# Designing a minibinder for Helicobacter pylori alpha-1,2-fucosyltransferase

The target is alpha-1,2-fucosyltransferase from Helicobacter pylori.

Target sequence: MAFKVVQICGGLGNQMFQYAFAKSLQKHLNTPVLLDTTSFDWSHRKMQLELFPIDLPYASEKEIAMAKMQHLPKLVRNVLKRMGFDRVSQEIVFEYEPKLLKPSRLTYFYGYFQDPRYFDAISSLIKQTFTLPPPPRKWK

Starting binder sequence: PRSAEELIEIFIDFMFFALTLASYLGEFDELEEALDEWVEILRERIEEEEAPPSLFRRLDDFERFRRRRIRRRRRRFRRR

Here is the predicted structure of the unmutated complex.
């Protein structure tokens, strides 16, 4: 079964944009999208998206390896990358890259995706998912 | 269970995301009123918990980010 994987990393704000991109990718391509949360295994940051009613599954170690082409010998993987057949996205930090939402060979997505244009088509769903809970009222 | 310090960080990060999205969608008024209340509450909580000074800096960073968004909105409105 074909699937794609999106890295979740960094602080909660970064995680929210990464999820919004992942959900948008699922909706645009009508394909399973999984979250790679393994960055938190070795980080002082914590996976905090479960504060919200997200509905994308987490990727297993095996699924992450397949998405990154790590089931292939290193030499083969490097040759394919040099030939332009890399399945891993370039890191997206500052620029909006609309091609990422179109069908492609990419199976692992790496970046912050901090641009609402990535999820414009589902902005109502994203707003609904990330509803702002009121702070405790006992302070007043 | 999360500590008060962790919760404060969560709310600050959330406010950055929410303001970015609201600014993109042009949906300012309801969010701005809520953010005023949230900033007040968070400032009081940081002081009450004797949280690290870095949290005041993050909250100040948010307020500077927010003021820039307000100025941009006013300029766009005048052009129309």
């Amino acid at each position: 079964m074909a699937f794609k994987v999106v890295q979740i990393c960094g602080g909660l704000g970064n995680q929210m944009f990464q999820y919004a991109f992942a959900k948008s990718l699922q909706k645009h391509l009508n394909t399973p999208v999984l979250l790679d949360t393994t960055s938190f295994d070795w980080s002082h940051r914590k996976m905090q998206l479960e504060l919200f009613p997200i509905d994308l599954p987490y990727a297993s170690e095996k699924e992450i390896a397949m998405a990154k082409m790590q089931h292939l010998p290193k030499l083969v993987r490097n040759v394919l990358k040099r030939m332009g057949f890399d399945r891993v996205s370039q890191e997206i930090v500052f620029e909006y890259e609309p091609k990422l939402l179109k069908p492609s060979r990419l199976t692992y997505f790496y970046g912050y995706f901090q641009d609402p244009r990535y999820f414009d088509a589902i902005s109502s769903l994203i707003k609904q998912t990330f509803t702002l809970p009121p702070p405790p009222r006992k302070w007043k | 269970p999360r500590s008060a310090e962790e919760l404060i960080e969560i709310f600050i990060d959330f406010m950055f995301f929410a303001l970015t999205l609201a600014s993109y969608l042009g949906e300012f008024d309801e969010l701005e009123e809520a953010l005023d209340e949230w900033v007040e509450i968070l400032r009081e909580r940081i002081e009450e918990e004797e949280a690290p000074p870095s949290l005041f800096r993050r909250l100040d960073d948010f307020e500077r980010f927010r003021r820039r968004r307000i100025r941009r909105r006013r300029r766009r409105f005048r052009r129309r």

Every structure and binding outcome described here comes from computational prediction rather than measurement.

## Helix 2 and the target's proline-rich loop

Round 1 applies W38I+E40Y+I41V to helix 2 of the starting binder, our first working design. W38 lies along target L132, P133, P134 and P135, I41 touches P135, and E40 has no regular partner. With these changes, the binder is predicted to hold the target far less firmly, and they are dropped. No reliable bound arrangement emerges. Prolines stack well against aromatic rings, so losing the tryptophan is a plausible cause, though it is not isolated.

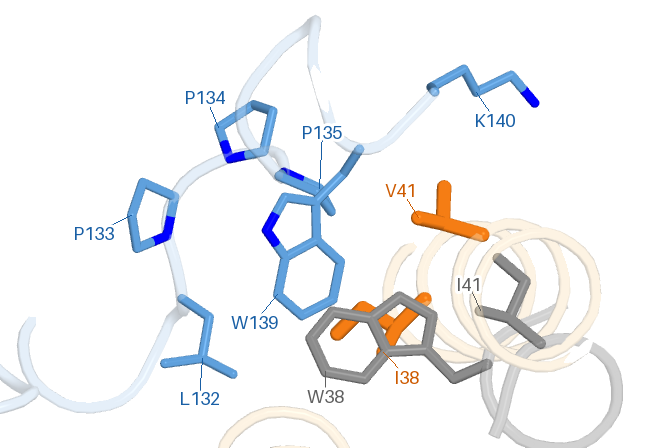
W38I and I41V beside target L132 to P135 and W139, with old side chains in gray, new ones in orange and target residues in blue. Throughout, dashed lines are the polar contacts of just the one model drawn; the discussion ignores those that don't recur across predictions.

Round 2 tries R2W+W38I+R45M. Besides W38 on the proline-rich loop, this replaces R2, which rests on target L51, and R45, which rests on target W139. The binder bearing these changes is expected to stick far worse than the working design, which stays in place. Again the prediction cannot settle on a complex. W38I is the change shared with round 1, suggesting that a compact, branched side chain cannot cover the loop as a broad ring does.

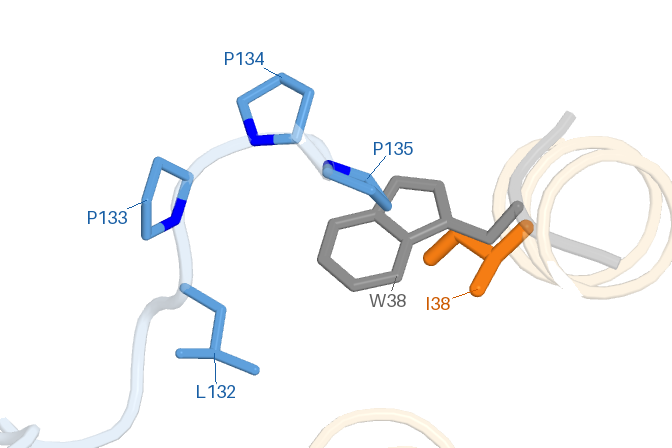
W38I beside target L132, P133, P134 and P135.

Round 3 tests E6W+D13T+W38Q. In helix 1, E6 grazes target K46 and Q48 and D13 leans on target L12, while W38 still covers the loop. Versus the working design, this variant is predicted to bind far worse and is discarded. Its placement on the target is also uncertain. Flexible, polar glutamine probably makes a poor substitute for the ring, although the other changes may contribute.

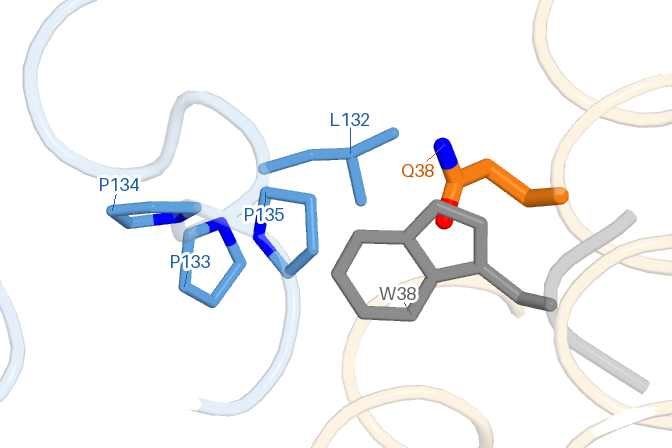
W38Q beside target L132, P133, P134 and P135.

## The contact faces of helices 1 and 2

Round 4 introduces Y24H+A34R+I41V. Y24, in helix 1, sits against target P116, R117 and D120. In helix 2, A34 makes no lasting contact and I41 touches target P135. Due to these changes, the modelled interaction is reinforced, and this becomes the working design.

H24 keeps the tyrosine's neighbors and adds a hydrogen bond to target D120. R34 lies along target L132, P133 and P134 and hydrogen-bonds to the L132 backbone, while V41 touches both P135 and W139. Elsewhere, binder F11 and F14 reach target P133, and binder A18 meets target L132. Arginine seems suited to this loop because its long stem can cover prolines while its tip finds exposed backbone. Either new hydrogen bond could help, but the credit belongs to the set.

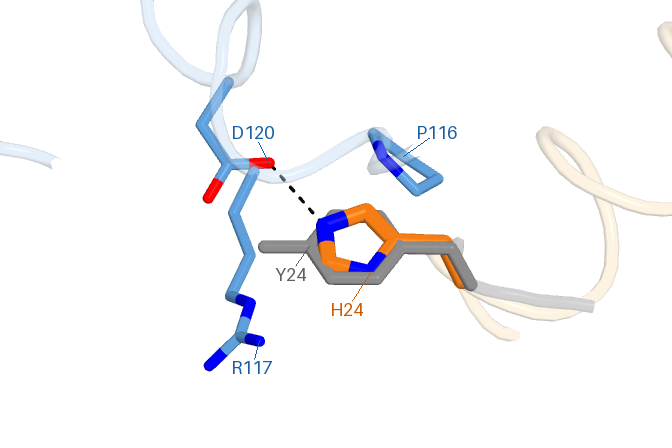
Y24H beside target P116, R117 and D120.

Round 5 makes L21M+W38I+R45V. L21, in helix 1, contacts target F119 and K127, and R45 contacts target W139. W38 now spans target L132 to P136 and W139, with a hydrogen bond to the P133 backbone. With these changes, the binder's computed hold is far weaker, so they are set aside. The model finds no dependable way to seat it. Isoleucine has neither tryptophan's surface nor its ring NH, and the repeated pattern points to W38 as an anchor, even though it is never changed alone.

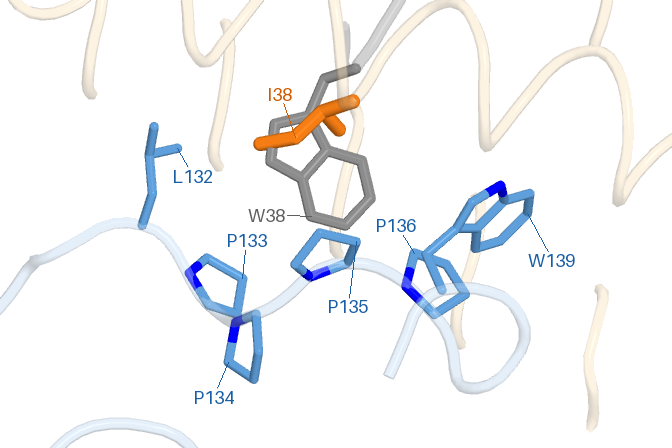
W38I beside target L132 to P136 and W139.

## Around target L132 and K127

Round 6 combines A18Y+L21I+R34K. A18, in helix 1, touches target L132, L21 rests on target F119 and K127, and R34 follows the loop and bonds to its backbone. The binder bearing this set is predicted to stick far worse than the working design, and the set is dropped. Y18 and I21 keep their predecessors' partners, but K34 only brushes L132, without the hydrogen bond or proline contacts. Binder W38 also loses target W139, which binder F11 picks up. Positive charge alone appears insufficient at 34, and tyrosine may be too bulky at 18.

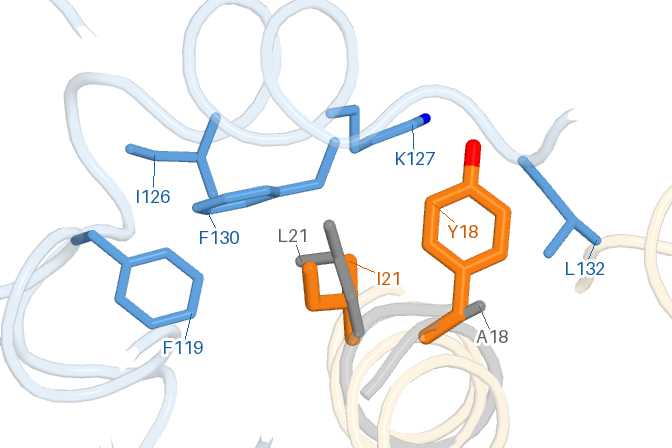
L21I and A18Y beside target F119, I126, K127, F130 and L132.

Round 7 examines L21F+R34L+R45N, replacing the leucine on target F119 and K127, the arginine on L132 to P134, and the arginine on W139. Versus the working design, the variant is expected to bind worse and is not kept. F21 adds target S123 and I126 to its partners and N45 still touches W139, but L34 has no lasting contact. Binder A18 and L25 also lose target L132 and S123, respectively. The wider reach at 21 may be outweighed by the loss at 34, where leucine's side chain cannot form a hydrogen bond.

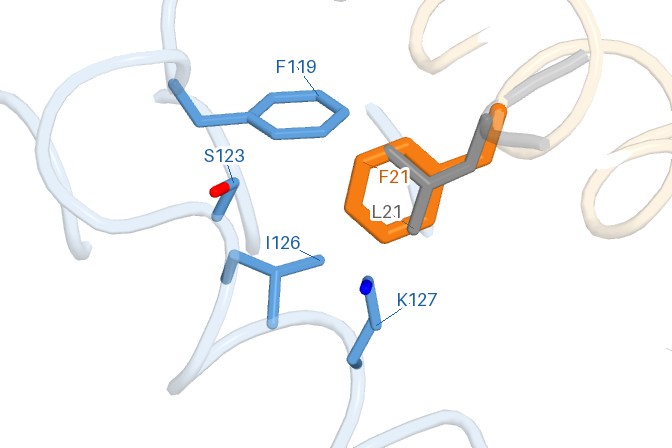
L21F beside target F119, S123, I126 and K127.

Round 8 makes the single change A18S, where the alanine rests against target L132. Due to A18S, the predicted interaction is strengthened, and serine joins the working design. S18 only skims target F130 and L132, while binder D29, in the loop after helix 1, gains a salt bridge to target K127. The benefit belongs to this change, but its local contacts do not explain it. A small shift that favors the salt bridge is one possibility.

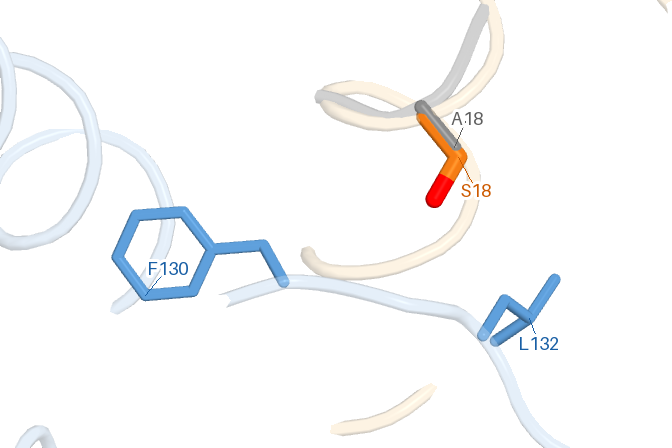
A18S beside target F130 and L132.

Round 9 brings L7Q+F14L+E37G. In helix 1, L7 touches target W139, and F14 sits among target M16, F52 and F130 to P133. In helix 2, E37 lies on target P135. With these changes, the binder is predicted to hold the target more firmly, and all three are carried forward.

Q7 keeps W139, L14 retains only F52, F130 and L132, and G37 scarcely reaches P135. Their neighbors rearrange: binder M15 gains target L132, R34 trades its packing on L132 for P135, and V41 moves from P135 to P136. Smaller side chains at 14 and 37 may let the helices settle more comfortably, though no single change can be credited. A residue can lose partners while the design as a whole is predicted to improve.

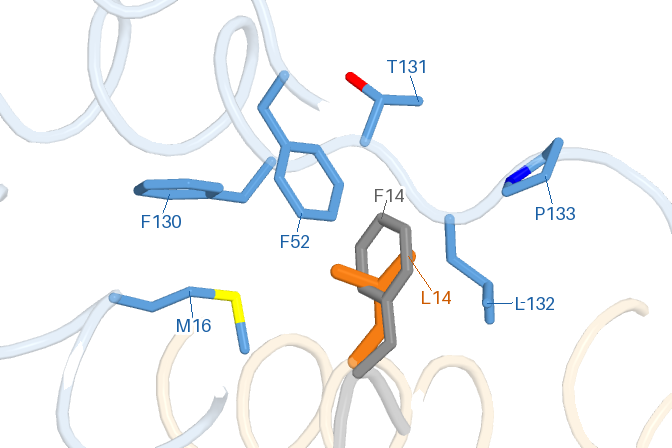
F14L beside target M16, F52 and F130 to P133.

Round 10 tries D13H+R34F+G37I. D13 leans on target L12, R34 covers target P133 to P135 and bonds to the L132 backbone, and G37 grazes P135. The binder bearing these changes sticks worse than the working design in the prediction, so it is discarded. H13 keeps L12, I37 rests on P135, and F34 covers P134 and P135 without the hydrogen bond. The salt bridge from binder D29 to target K127 also disappears. As in rounds 6 and 7, the result suggests that 34 needs arginine's combination of reach and hydrogen bonding.

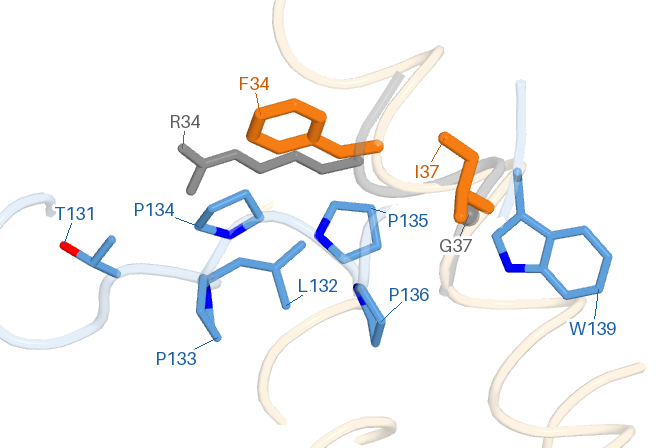
R34F and G37I beside target T131 to P136 and W139.

## Helix 3 and the rim of the interface

Round 11 tests R69E in helix 3, where the arginine has no regular target partner. Versus the working design, R69E is predicted to bind about equally well and is not adopted. The glutamate finds no partner either, so the charge reversal is probably too remote to matter.

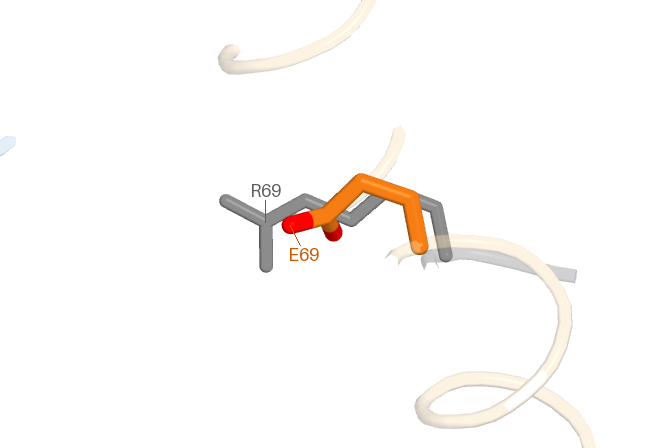
R69E, with no target residue near enough to be shown.

Round 12 applies P1G+S3P+F11K. P1 and S3, at the binder's N-terminus, make no lasting contact, while F11 in helix 1 touches target P133 and W139. These changes leave the modelled interaction essentially undisturbed, and the working design stands. G1 and P3 remain free of the target, and K11 merely brushes P133. The ring at 11 appears dispensable despite its contacts.

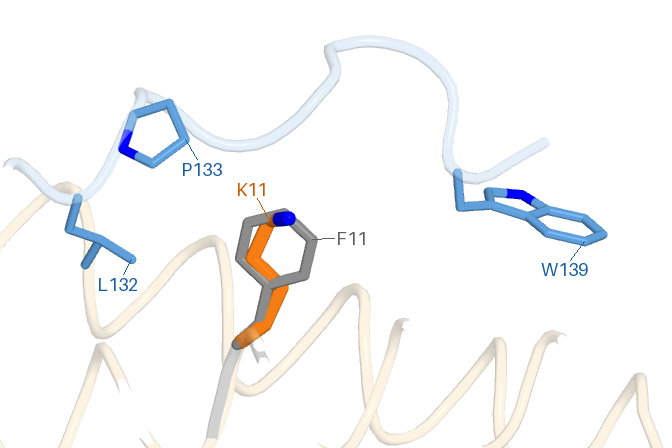
F11K beside target L132, P133 and W139.

Round 13 makes P1G+E44D+I70R, at the N-terminus, in helix 2 and in helix 3. None of the old residues regularly meets the target. With these changes, the binder is expected to hold about as firmly, and they are not retained. The replacements also stay clear of the target. A hydrogen bond between binder E6 and target Q48 is lost, suggesting that it contributes little.

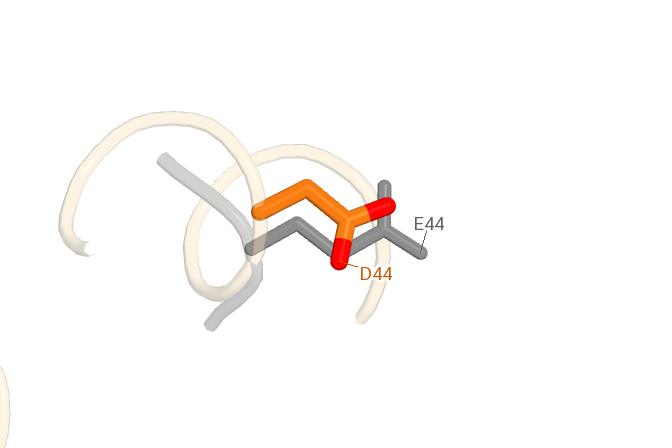
E44D, with no target residue near enough to be shown.

Round 14 combines F11K+E30Q+R73E. F11 contacts target P133 and W139, whereas E30 in helix 2 and R73 in helix 3 have no steady partners. The binder bearing this set is predicted to stick about as well as the working design, which remains unchanged. K11 again grazes P133, and Q30 and E73 stay unengaged. The bridge from binder D29 to target K127 is lost without evident cost, which cautions against using it to explain rounds 8 and 10.

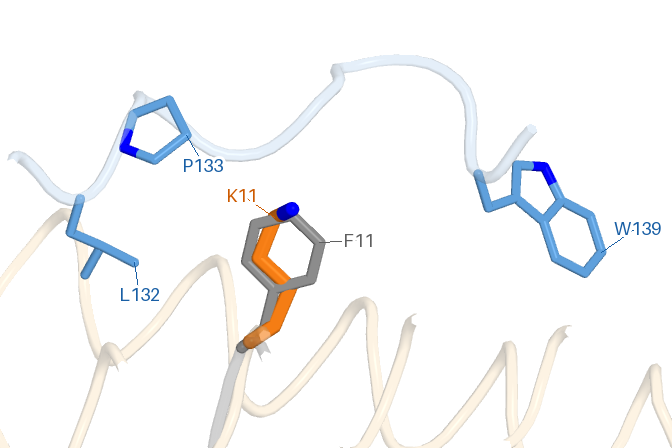
F11K beside target L132, P133 and W139.

Round 15 tests R58A in helix 3. In the starting complex R58 lay near another positive charge, but that approach vanished in round 4, and it has no steady target contact. Versus the working design, R58A has about the same computed binding and is not adopted. A58 also lacks a partner, so there is probably little here to gain or lose.

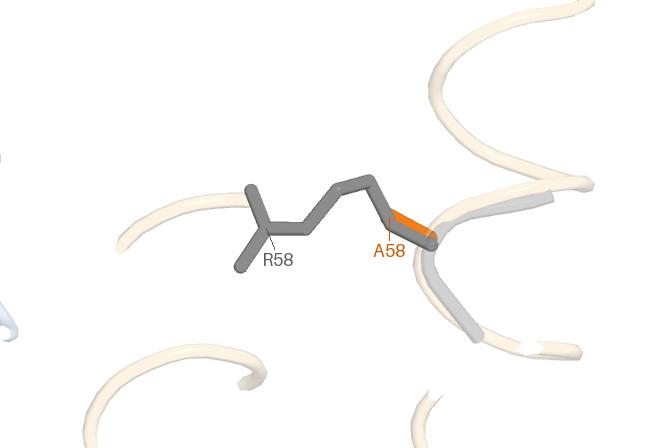
R58A, with no target residue near enough to be shown.

Round 16 introduces A4P+L35I+R78A. L35, in helix 2, skims target L132, while A4 in helix 1 and R78 in helix 3 make no regular contact. The predicted interaction is largely undisturbed by these changes, and the working design stays. I35 skims L132 just as leucine does, and P4 and A78 remain unengaged. So light a contact probably does not distinguish between similar hydrophobic side chains.

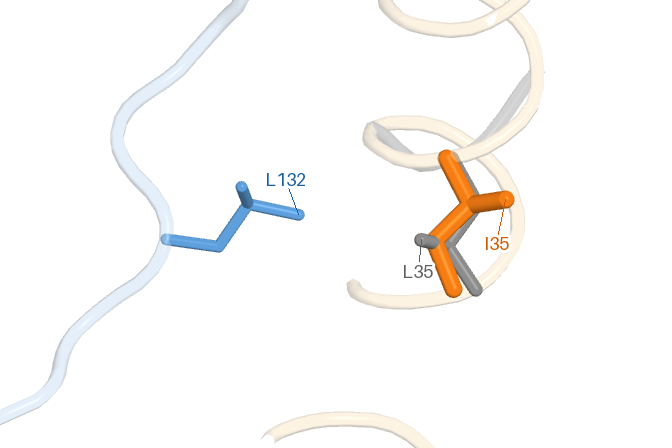
L35I beside target L132.

## The patch at target F52 and F130

Round 17 tries F11S+L14Y+G37R. F11 touches target P133 and W139, L14 sits against target F52, F130 and L132, and G37 grazes target P135. With these changes, the binder is predicted to hold the target far less firmly, and they are dropped.

S11 only brushes W139, and R37 lies on P135. Y14 recovers the partners of the original phenylalanine and hydrogen-bonds to the target T131 backbone, but binder E6, I10 and D29 lose their links to target Q48, L51 and K127, respectively. Since position 11 tolerates lysine, suspicion falls mainly on renewed bulk at 14 and 37, which may displace the helices. Serine's own effect remains untested.

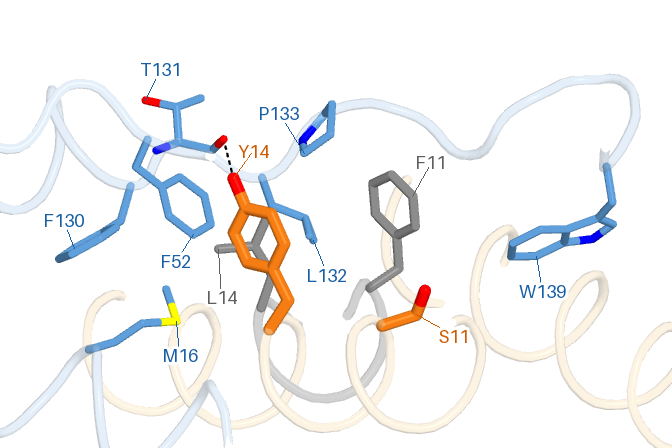
L14Y and F11S beside target M16, F52, F130 to P133 and W139.

## What the target wants from a binder

The best design overall comes from round 9 and carries L7Q+F14L+A18S+Y24H+A34R+E37G+I41V. It is predicted to bind far better than the starting binder, with a confidently modelled interface.

Final binder sequence: PRSAEEQIEIFIDLMFFSLTLASHLGEFDELEERLDGWVEVLRERIEEEEAPPSLFRRLDDFERFRRRRIRRRRRRFRRR

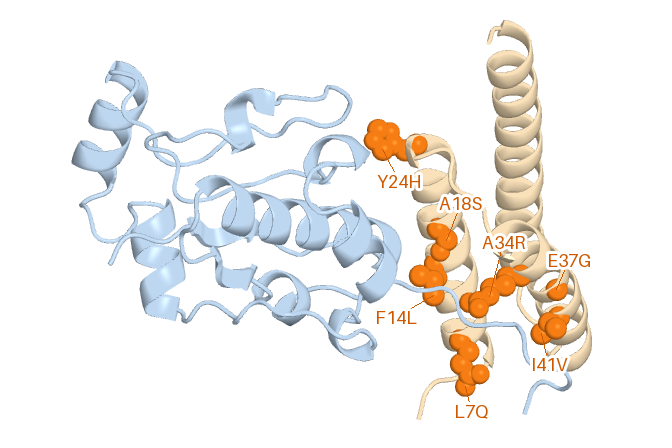
The final complex, with the target in pale blue, the binder in pale orange and side chains that differ from the start as orange spheres.

Along the target's proline-rich loop, the predictions favor side chains that both cover the prolines and hydrogen-bond to the backbone: tryptophan at binder position 38 and arginine at 34. Every variant that replaces either has weaker predicted binding, though always alongside other changes. Glycine at 37 and valine at 41 accompany them, and binder Q7, V41, L42 and R45 surround target W139.

On helix 1, the predictions favor leucine at 14 against target F52, F130 and L132, serine at 18, and histidine at 24 bonding to target D120. Only the serine's benefit is isolated. Binder I10, F17 and L21 supply further hydrophobic contact, and acidic E27 and D29 pair with target K127, although these positions are untested or not tested alone. Position 11 and the sampled sites in helix 3 appear tolerant.

The predictions argue against replacing W38 or R34 and, more tentatively, against large side chains at 14, 18 and 37, where extra bulk repeatedly accompanies weaker modelled binding.